The target was 5-hydroxyisourate hydrolase from Episquamata, an enzyme of uric acid breakdown; the sequence used may be a single domain of it. The site lay across several strands, their adjoining loops and a helical lysine, and included both hydrophobic and basic side chains.

Target sequence: RSSLLPGREGAARGGTSSARAGGAHAGLSAWIQVASSSEGHHTYLSVHALNVLTGLPATGLAVHLSQLRDPNQAWMELMTSATSTDGRMDKSQLASLQLESGTYKLRFATGEYWQQQGLSSFYPYVEVVFTITKAERKVHVPLLLSPYSYVTYRGS

Starting minibinder, 66 residues: QSRFKSSRLPRKKLKPDGDDYYRILFYDDDDDDDDYHLIVVYGLRDPDNPDIFNIVSIEIYTKKKQ

All structures and binding outcomes here were computed, not measured. Each candidate was made from the best design up to that point, called the template, and compared with it. Substitutions always refer to the binder.

## Candidate 1: G43L

Given G43L, the candidate was expected to surpass the template in binding. Binder G43, in strand 3, had no steady target contact, whereas leucine packed against target V52, probably supplying hydrophobic cover that glycine could not. Binder I24 and F53 eased off V52, and binder I52 gained contact with target P147. G43L was carried forward.

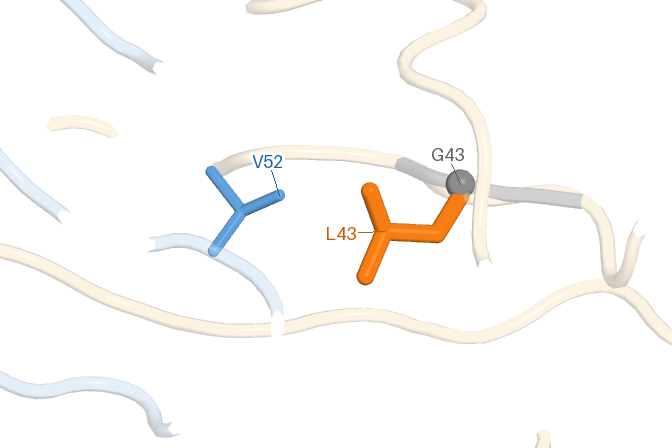
G43L beside target V52, with the old side chain in gray, the new one in orange and the target residue in blue. Here and below, any dashes link polar atoms that lie close in one sampled model; the description keeps to bonds found in a majority of the models.

## Candidate 2: I55A

All told, the I55A candidate was predicted to bind far more weakly. Binder I55, in strand 4, had nestled among target V52, L144, S149, Y150 and V151, with a backbone hydrogen bond to S149. With alanine, no reliable complex emerged, suggesting that a methyl group was too small to fill this largely hydrophobic space.

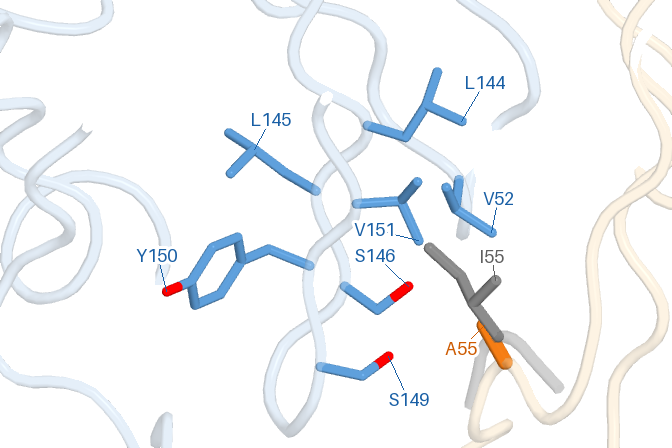
I55A among target residues including V52, L144, S149, Y150 and V151.

## Candidate 3: N49S

Computed against the template, N49S was strongly negative for binding. Binder loop residue N49 had only grazed target Y148, and serine made no lasting contact. Binder H37 and I58 gained packing with target S156 and V151, respectively. These contacts did not explain so large a drop.

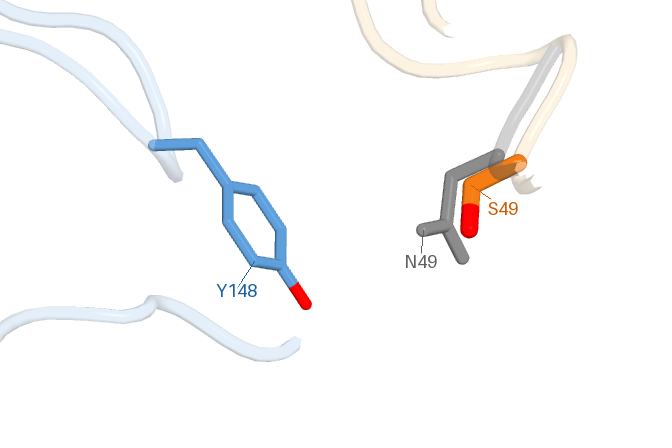
N49S near target Y148.

## Candidate 4: F26I/Y27L/D31E/F53M

With F26I/Y27L/D31E/F53M, binding was expected to fall far short of the template's. In strand 2, binder F26 had covered target L50, N51, V52, G55 and L144, while its neighbor Y27 brushed target H48. Binder D31 had formed a salt bridge with target R88, and binder F53 had rested on target L53. The candidate could not be placed with confidence. Reshaped hydrophobic side chains may have fitted poorly, but no single substitution could be blamed.

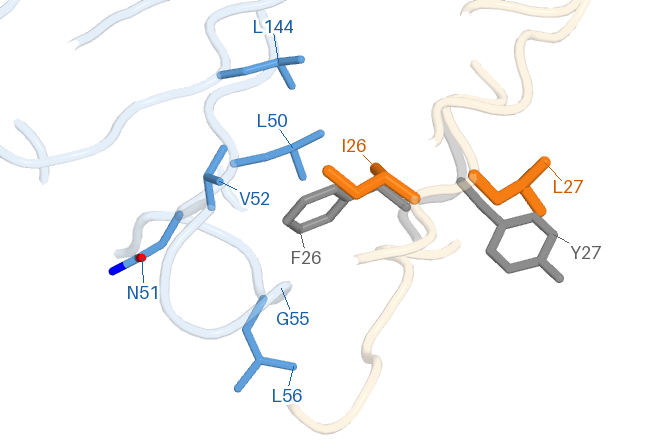
F26I and Y27L with target L50, N51, V52, G55, L56 and L144.

## Candidate 5: I24V/D29E/L43N

The I24V/D29E/L43N candidate was modelled as binding much more weakly. Binder loop residue D29 had made backbone hydrogen bonds to target R88 and H140 and a salt bridge with R88. Binder L43 had packed against target V52, which binder I24 touched lightly. No dependable pose was found. The longer acid might have disturbed the loop, or polar asparagine might have suited V52 poorly; the effects were not separated.

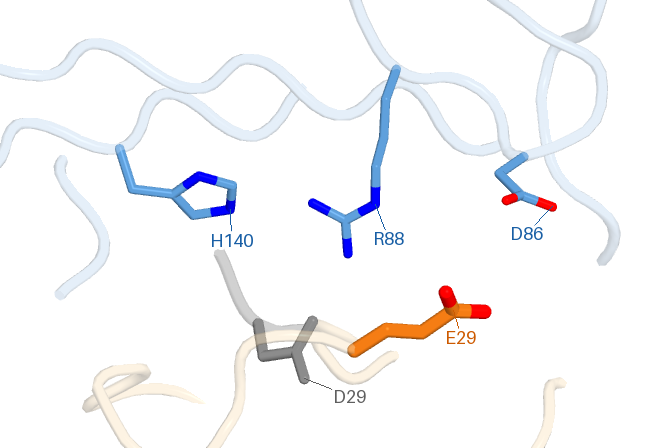
D29E with target D86, R88 and H140.

## Candidate 6: D28Y/D33E/I39L/D51F

For D28Y/D33E/I39L/D51F, the computed effect on binding was strongly negative. Binder D28, in strand 2, had hydrogen-bonded to target H48 and H140, and binder D33 had paired with target K138. Binder I39 had lain against target L144, and binder D51 had skimmed target L53. The candidate had no convincing placement. A bulky tyrosine beside the histidines was one plausible cause.

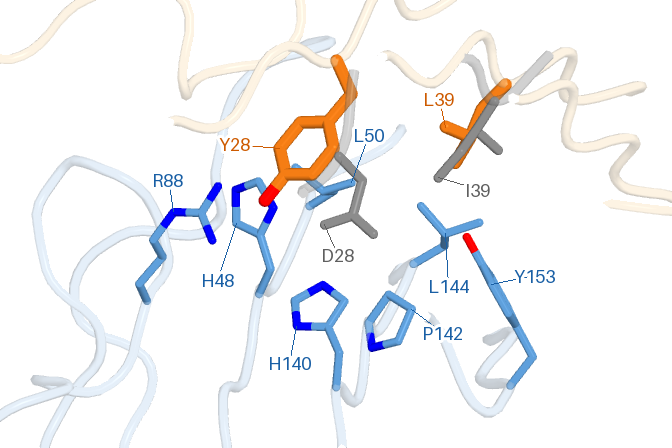
D28Y and I39L, laid onto the earlier design's pose, with target residues including H48, H140 and L144.

## Candidate 7: P10S/F26L/T62R

Given P10S/F26L/T62R, the candidate was expected to bind better than the template. Binder L26 kept the phenylalanine's contacts with target L50, G55 and L144 but gave up N51 and V52. Binder I24 regained target V52, and binder D28 added packing against target P142, although binder I55 and I58 lost target L144.

Binder loop residue S10 newly brushed target T54 and G55, while position 62 in strand 4 still had no steady contact. Leucine appeared sufficient for the hydrophobic patch, but the gain belonged to the set, and all three substitutions were carried forward.

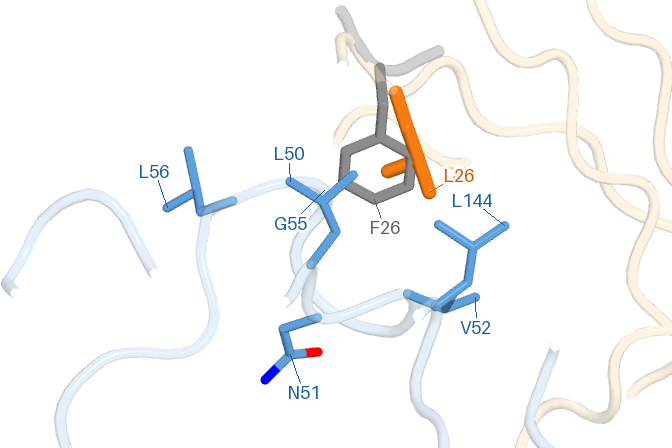
F26L with target L50, N51, V52, G55, L56 and L144.

## Candidate 8: F53L

Overall, the F53L candidate was predicted to bind more weakly. Binder F53, in strand 4, had packed against target L53 and made a backbone hydrogen bond to target S146. Leucine scarcely reached L53 and lost that bond, and the backbone bond from binder I55 to target S149 also went. The aromatic ring probably helped seat this strand against the target.

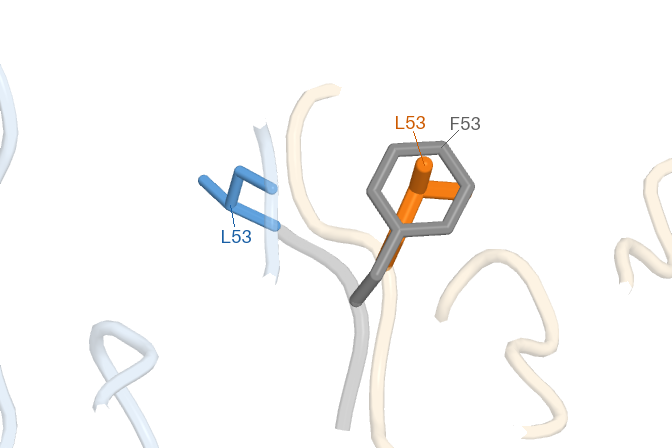
F53L beside target L53.

## Candidate 9: D28F/D33W/N54K

Against the template, D28F/D33W/N54K was computed to be strongly unfavorable for binding. Binder F28 leaned on target H48 without the aspartate's hydrogen bonds. Binder W33 traded the salt bridge to target K138 for packing on target H140, P142, G155 and S156, and binder position 54 remained marginal. The binder shifted, and its L26 left target L144. Added aromatic surface apparently did not make up for the lost polar pairings.

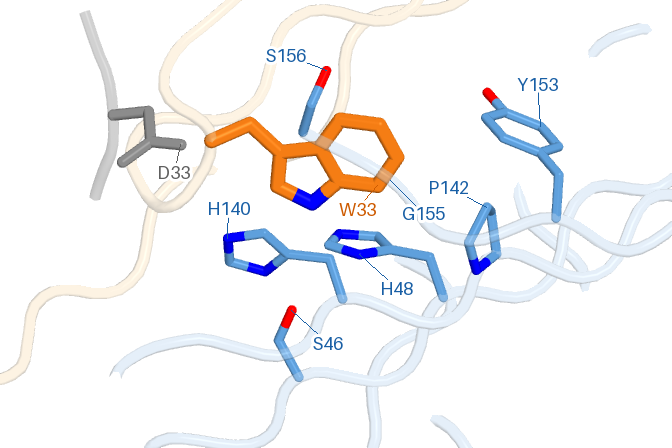
D33W with target residues including H140, P142, G155 and S156.

## Candidate 10: L26D

With L26D, the candidate was expected to fall far below the template in binding. Aspartate kept none of the leucine's packing on target L50, G55 and L144. The pose moved, and binder D29 lost its salt bridge to target R88. Burying a charge against this nonpolar patch was probably too costly.

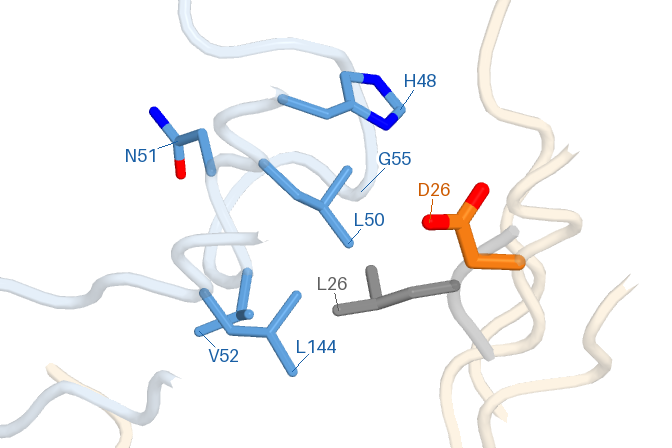
L26D with target residues including L50, G55 and L144.

## Candidate 11: D28P

All told, the D28P candidate had far weaker predicted binding. Proline lost the hydrogen bonds to target H48 and H140 and the packing on H140 and P142. In the altered pose, binder D29 also lost its backbone bond to target R88. Proline cannot replace a carboxylate's hydrogen bonds and may have distorted strand 2 as well.

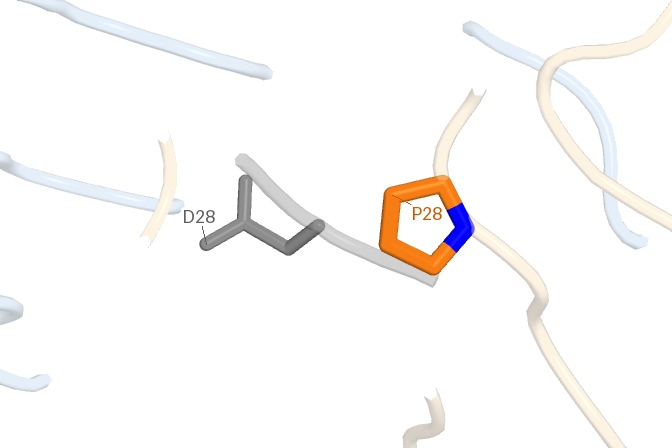
D28P, with the old binder laid onto the new pose and no target residue close enough to draw.

## Candidate 12: D28Q/I52H/F53E/N54A

The computed binding outcome for D28Q/I52H/F53E/N54A was strongly negative. Binder D28 had engaged target H48 and H140, binder I52 had packed against target P147 and Y148, and binder F53 had covered target L53; binder N54 had made only glancing contacts. No trustworthy complex resulted. Removing the charge at 28 and making 52 and 53 polar could each have contributed.

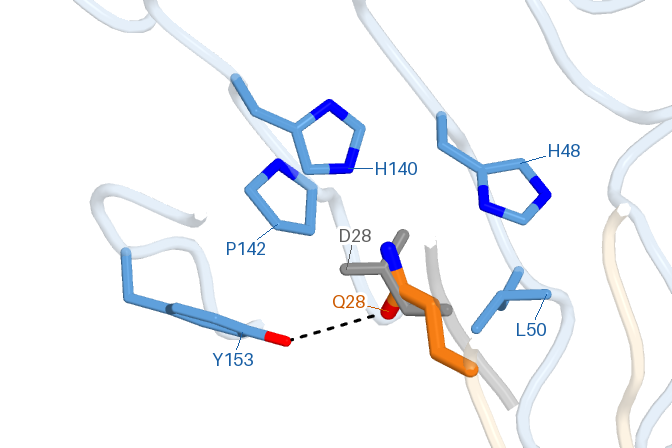
D28Q with target H48, L50, H140, P142 and Y153.

## Candidate 13: D28G

Given D28G, binding was expected to fall far short of the template's. Glycine held no contact with target H48, H140 or P142. The binder moved, separating its L26 from target L144 and its I24 from target V52. Since flexible glycine and rigid proline fared alike, the missing aspartate side chain was the likely common cause.

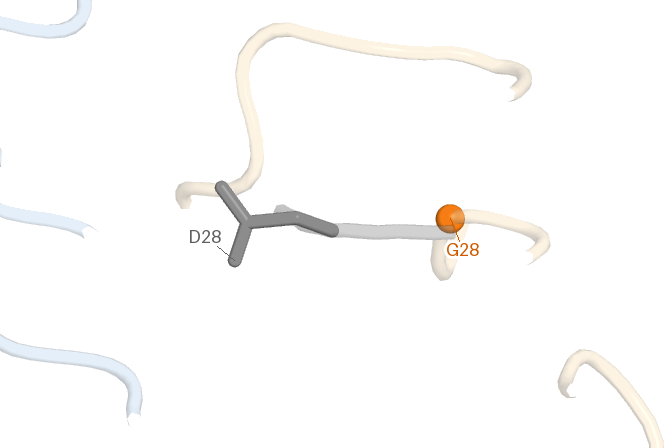
D28G, with the old binder overlaid on the new pose and no target residue near enough to show.

## Candidate 14: N49D/N54R/I55D

The N49D/N54R/I55D candidate was predicted to bind more weakly. Binder D55 hydrogen-bonded to target S146 and S149 but gave up the isoleucine's packing on target V52, Y150 and V151. Binder positions 49 and 54 lost their faint contacts. The new bonds may have partly offset the lost packing, which would fit a smaller drop than with I55A, though the template and accompanying substitutions differed.

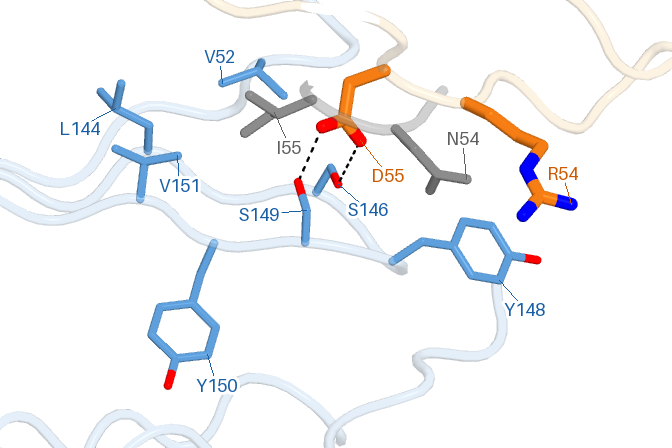
I55D and N54R with target residues including V52, S146, S149, Y150 and V151.

## Candidate 15: R8M/D32E/F53Y

Computed against the template, R8M/D32E/F53Y was about neutral for binding. Binder Y53 preserved the packing on target L53 and the backbone bond to target S146, consistent with a preference for an aromatic ring there. Binder E32 only brushed target K91, where aspartate had formed a salt bridge, and binder position 8 had no steady contact either way. The template was kept unchanged.

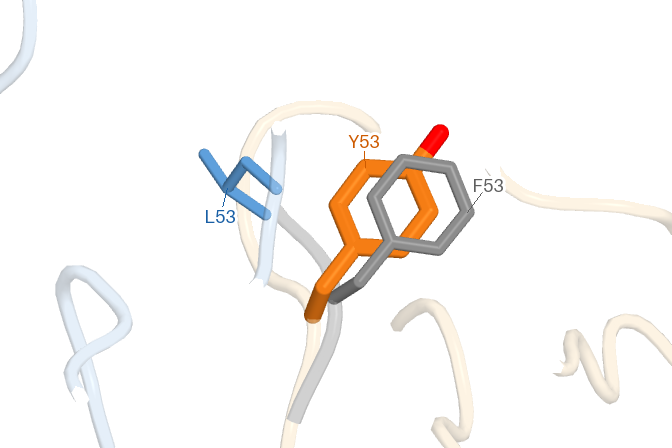
F53Y beside target L53.

## Candidate 16: S10Q/L26I/L43Q

With S10Q/L26I/L43Q, the candidate was expected to bind far less well than the template. Binder S10 had been peripheral, but binder L26 had packed against target L50, G55 and L144, and binder L43 against target V52. No reliable pose remained. As in candidates 4 and 5, a β-branched residue at 26 or a polar amide at 43 may have been unsuitable, but neither was tested alone.

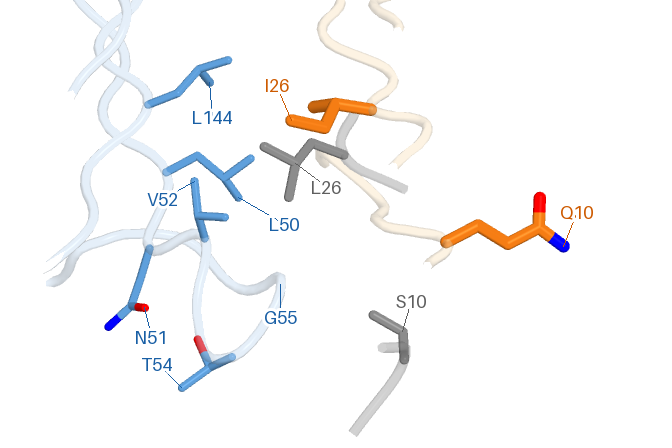
L26I and S10Q with target L50, N51, V52, T54, G55 and L144.

## Candidate 17: R11V/L25T/N49W/N54Q

Overall, the R11V/L25T/N49W/N54Q candidate was modelled as binding far more weakly. Binder loop residue R11 had hydrogen-bonded to the backbone of target L53, whereas valine merely grazed target L53, T54 and G55. Binder position 25 still skimmed target G55, and binder W49 and Q54 made no steady contact. Packing was lost between binder L26 and target L144 and between binder I55 and target V52, suggesting that the set loosened the hydrophobic center indirectly.

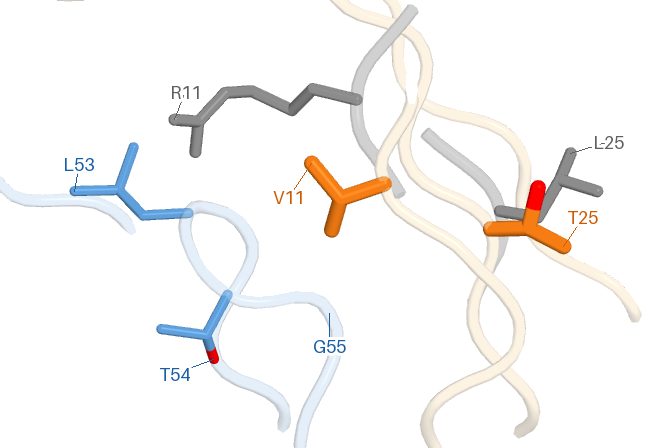
R11V and L25T with target L53, T54 and G55.

## Candidate 18: L14P/D31P/D35Y/H37D

For L14P/D31P/D35Y/H37D, the computed outcome was positive for binding. In strand 3, binder D37 hydrogen-bonded to target Y153, replacing the histidine's packing on target G155. Binder P31 lost the salt bridge with target R88 but still rested against it. Binder P14 and Y35 made new, light contacts with target L53 and S156, respectively.

Binder D30 exchanged its backbone bond to target K91 for a salt bridge, and binder D30 and D33 gained packing on target K138, while binder R11 lost its bond to target L53. Proline may have shaped the acidic loop toward the lysines, but no substitution was isolated. All four were carried forward.

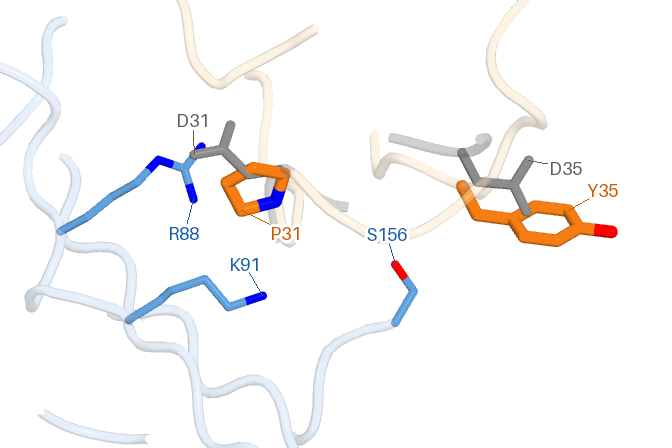
D31P and D35Y with target R88, K91 and S156.

## The best design

Candidate 18 was the best overall, with far stronger predicted binding than the starting design. It carried P10S/L14P/F26L/D31P/D35Y/H37D/G43L/T62R.

Final sequence: QSRFKSSRLSRKKPKPDGDDYYRILLYDDDPDDDYYDLIVVYLLRDPDNPDIFNIVSIEIYRKKKQ

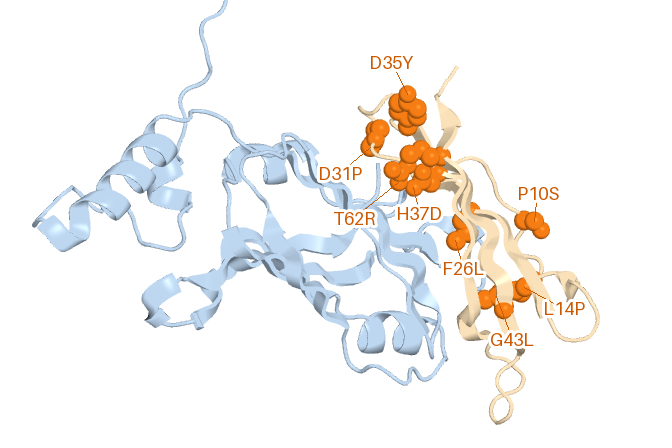
The whole final complex, with the target in pale blue, the binder in pale orange and side chains that differ from the start as orange spheres.

## What the target wanted

The predictions favored hydrophobic binder strands over target L50, V52, L53, L144 and V151. In the binder, this meant leucine or phenylalanine at 26, leucine at 43, phenylalanine or tyrosine at 53, and isoleucine at 55. Positions 53 and 55 also made backbone bonds to target S146 and S149, and binder I39, I52 and I60 extended the packing.

Alongside that patch, they favored aspartate at binder 28 for target H48 and H140, followed by an acidic loop whose D29, D30, D32 and D33 met target R88, K91 and K138. Binder P31 and D37 were favored as part of a set.

The predictions argued against replacing binder D28, putting aspartate at 26, shrinking I55 to alanine or removing the ring at 53. N49S was also strongly disfavored, for no evident reason. Isoleucine at 26, polar amides at 43 and aspartate at 55 appeared only in combinations with weaker predicted binding, so the case against each was less certain.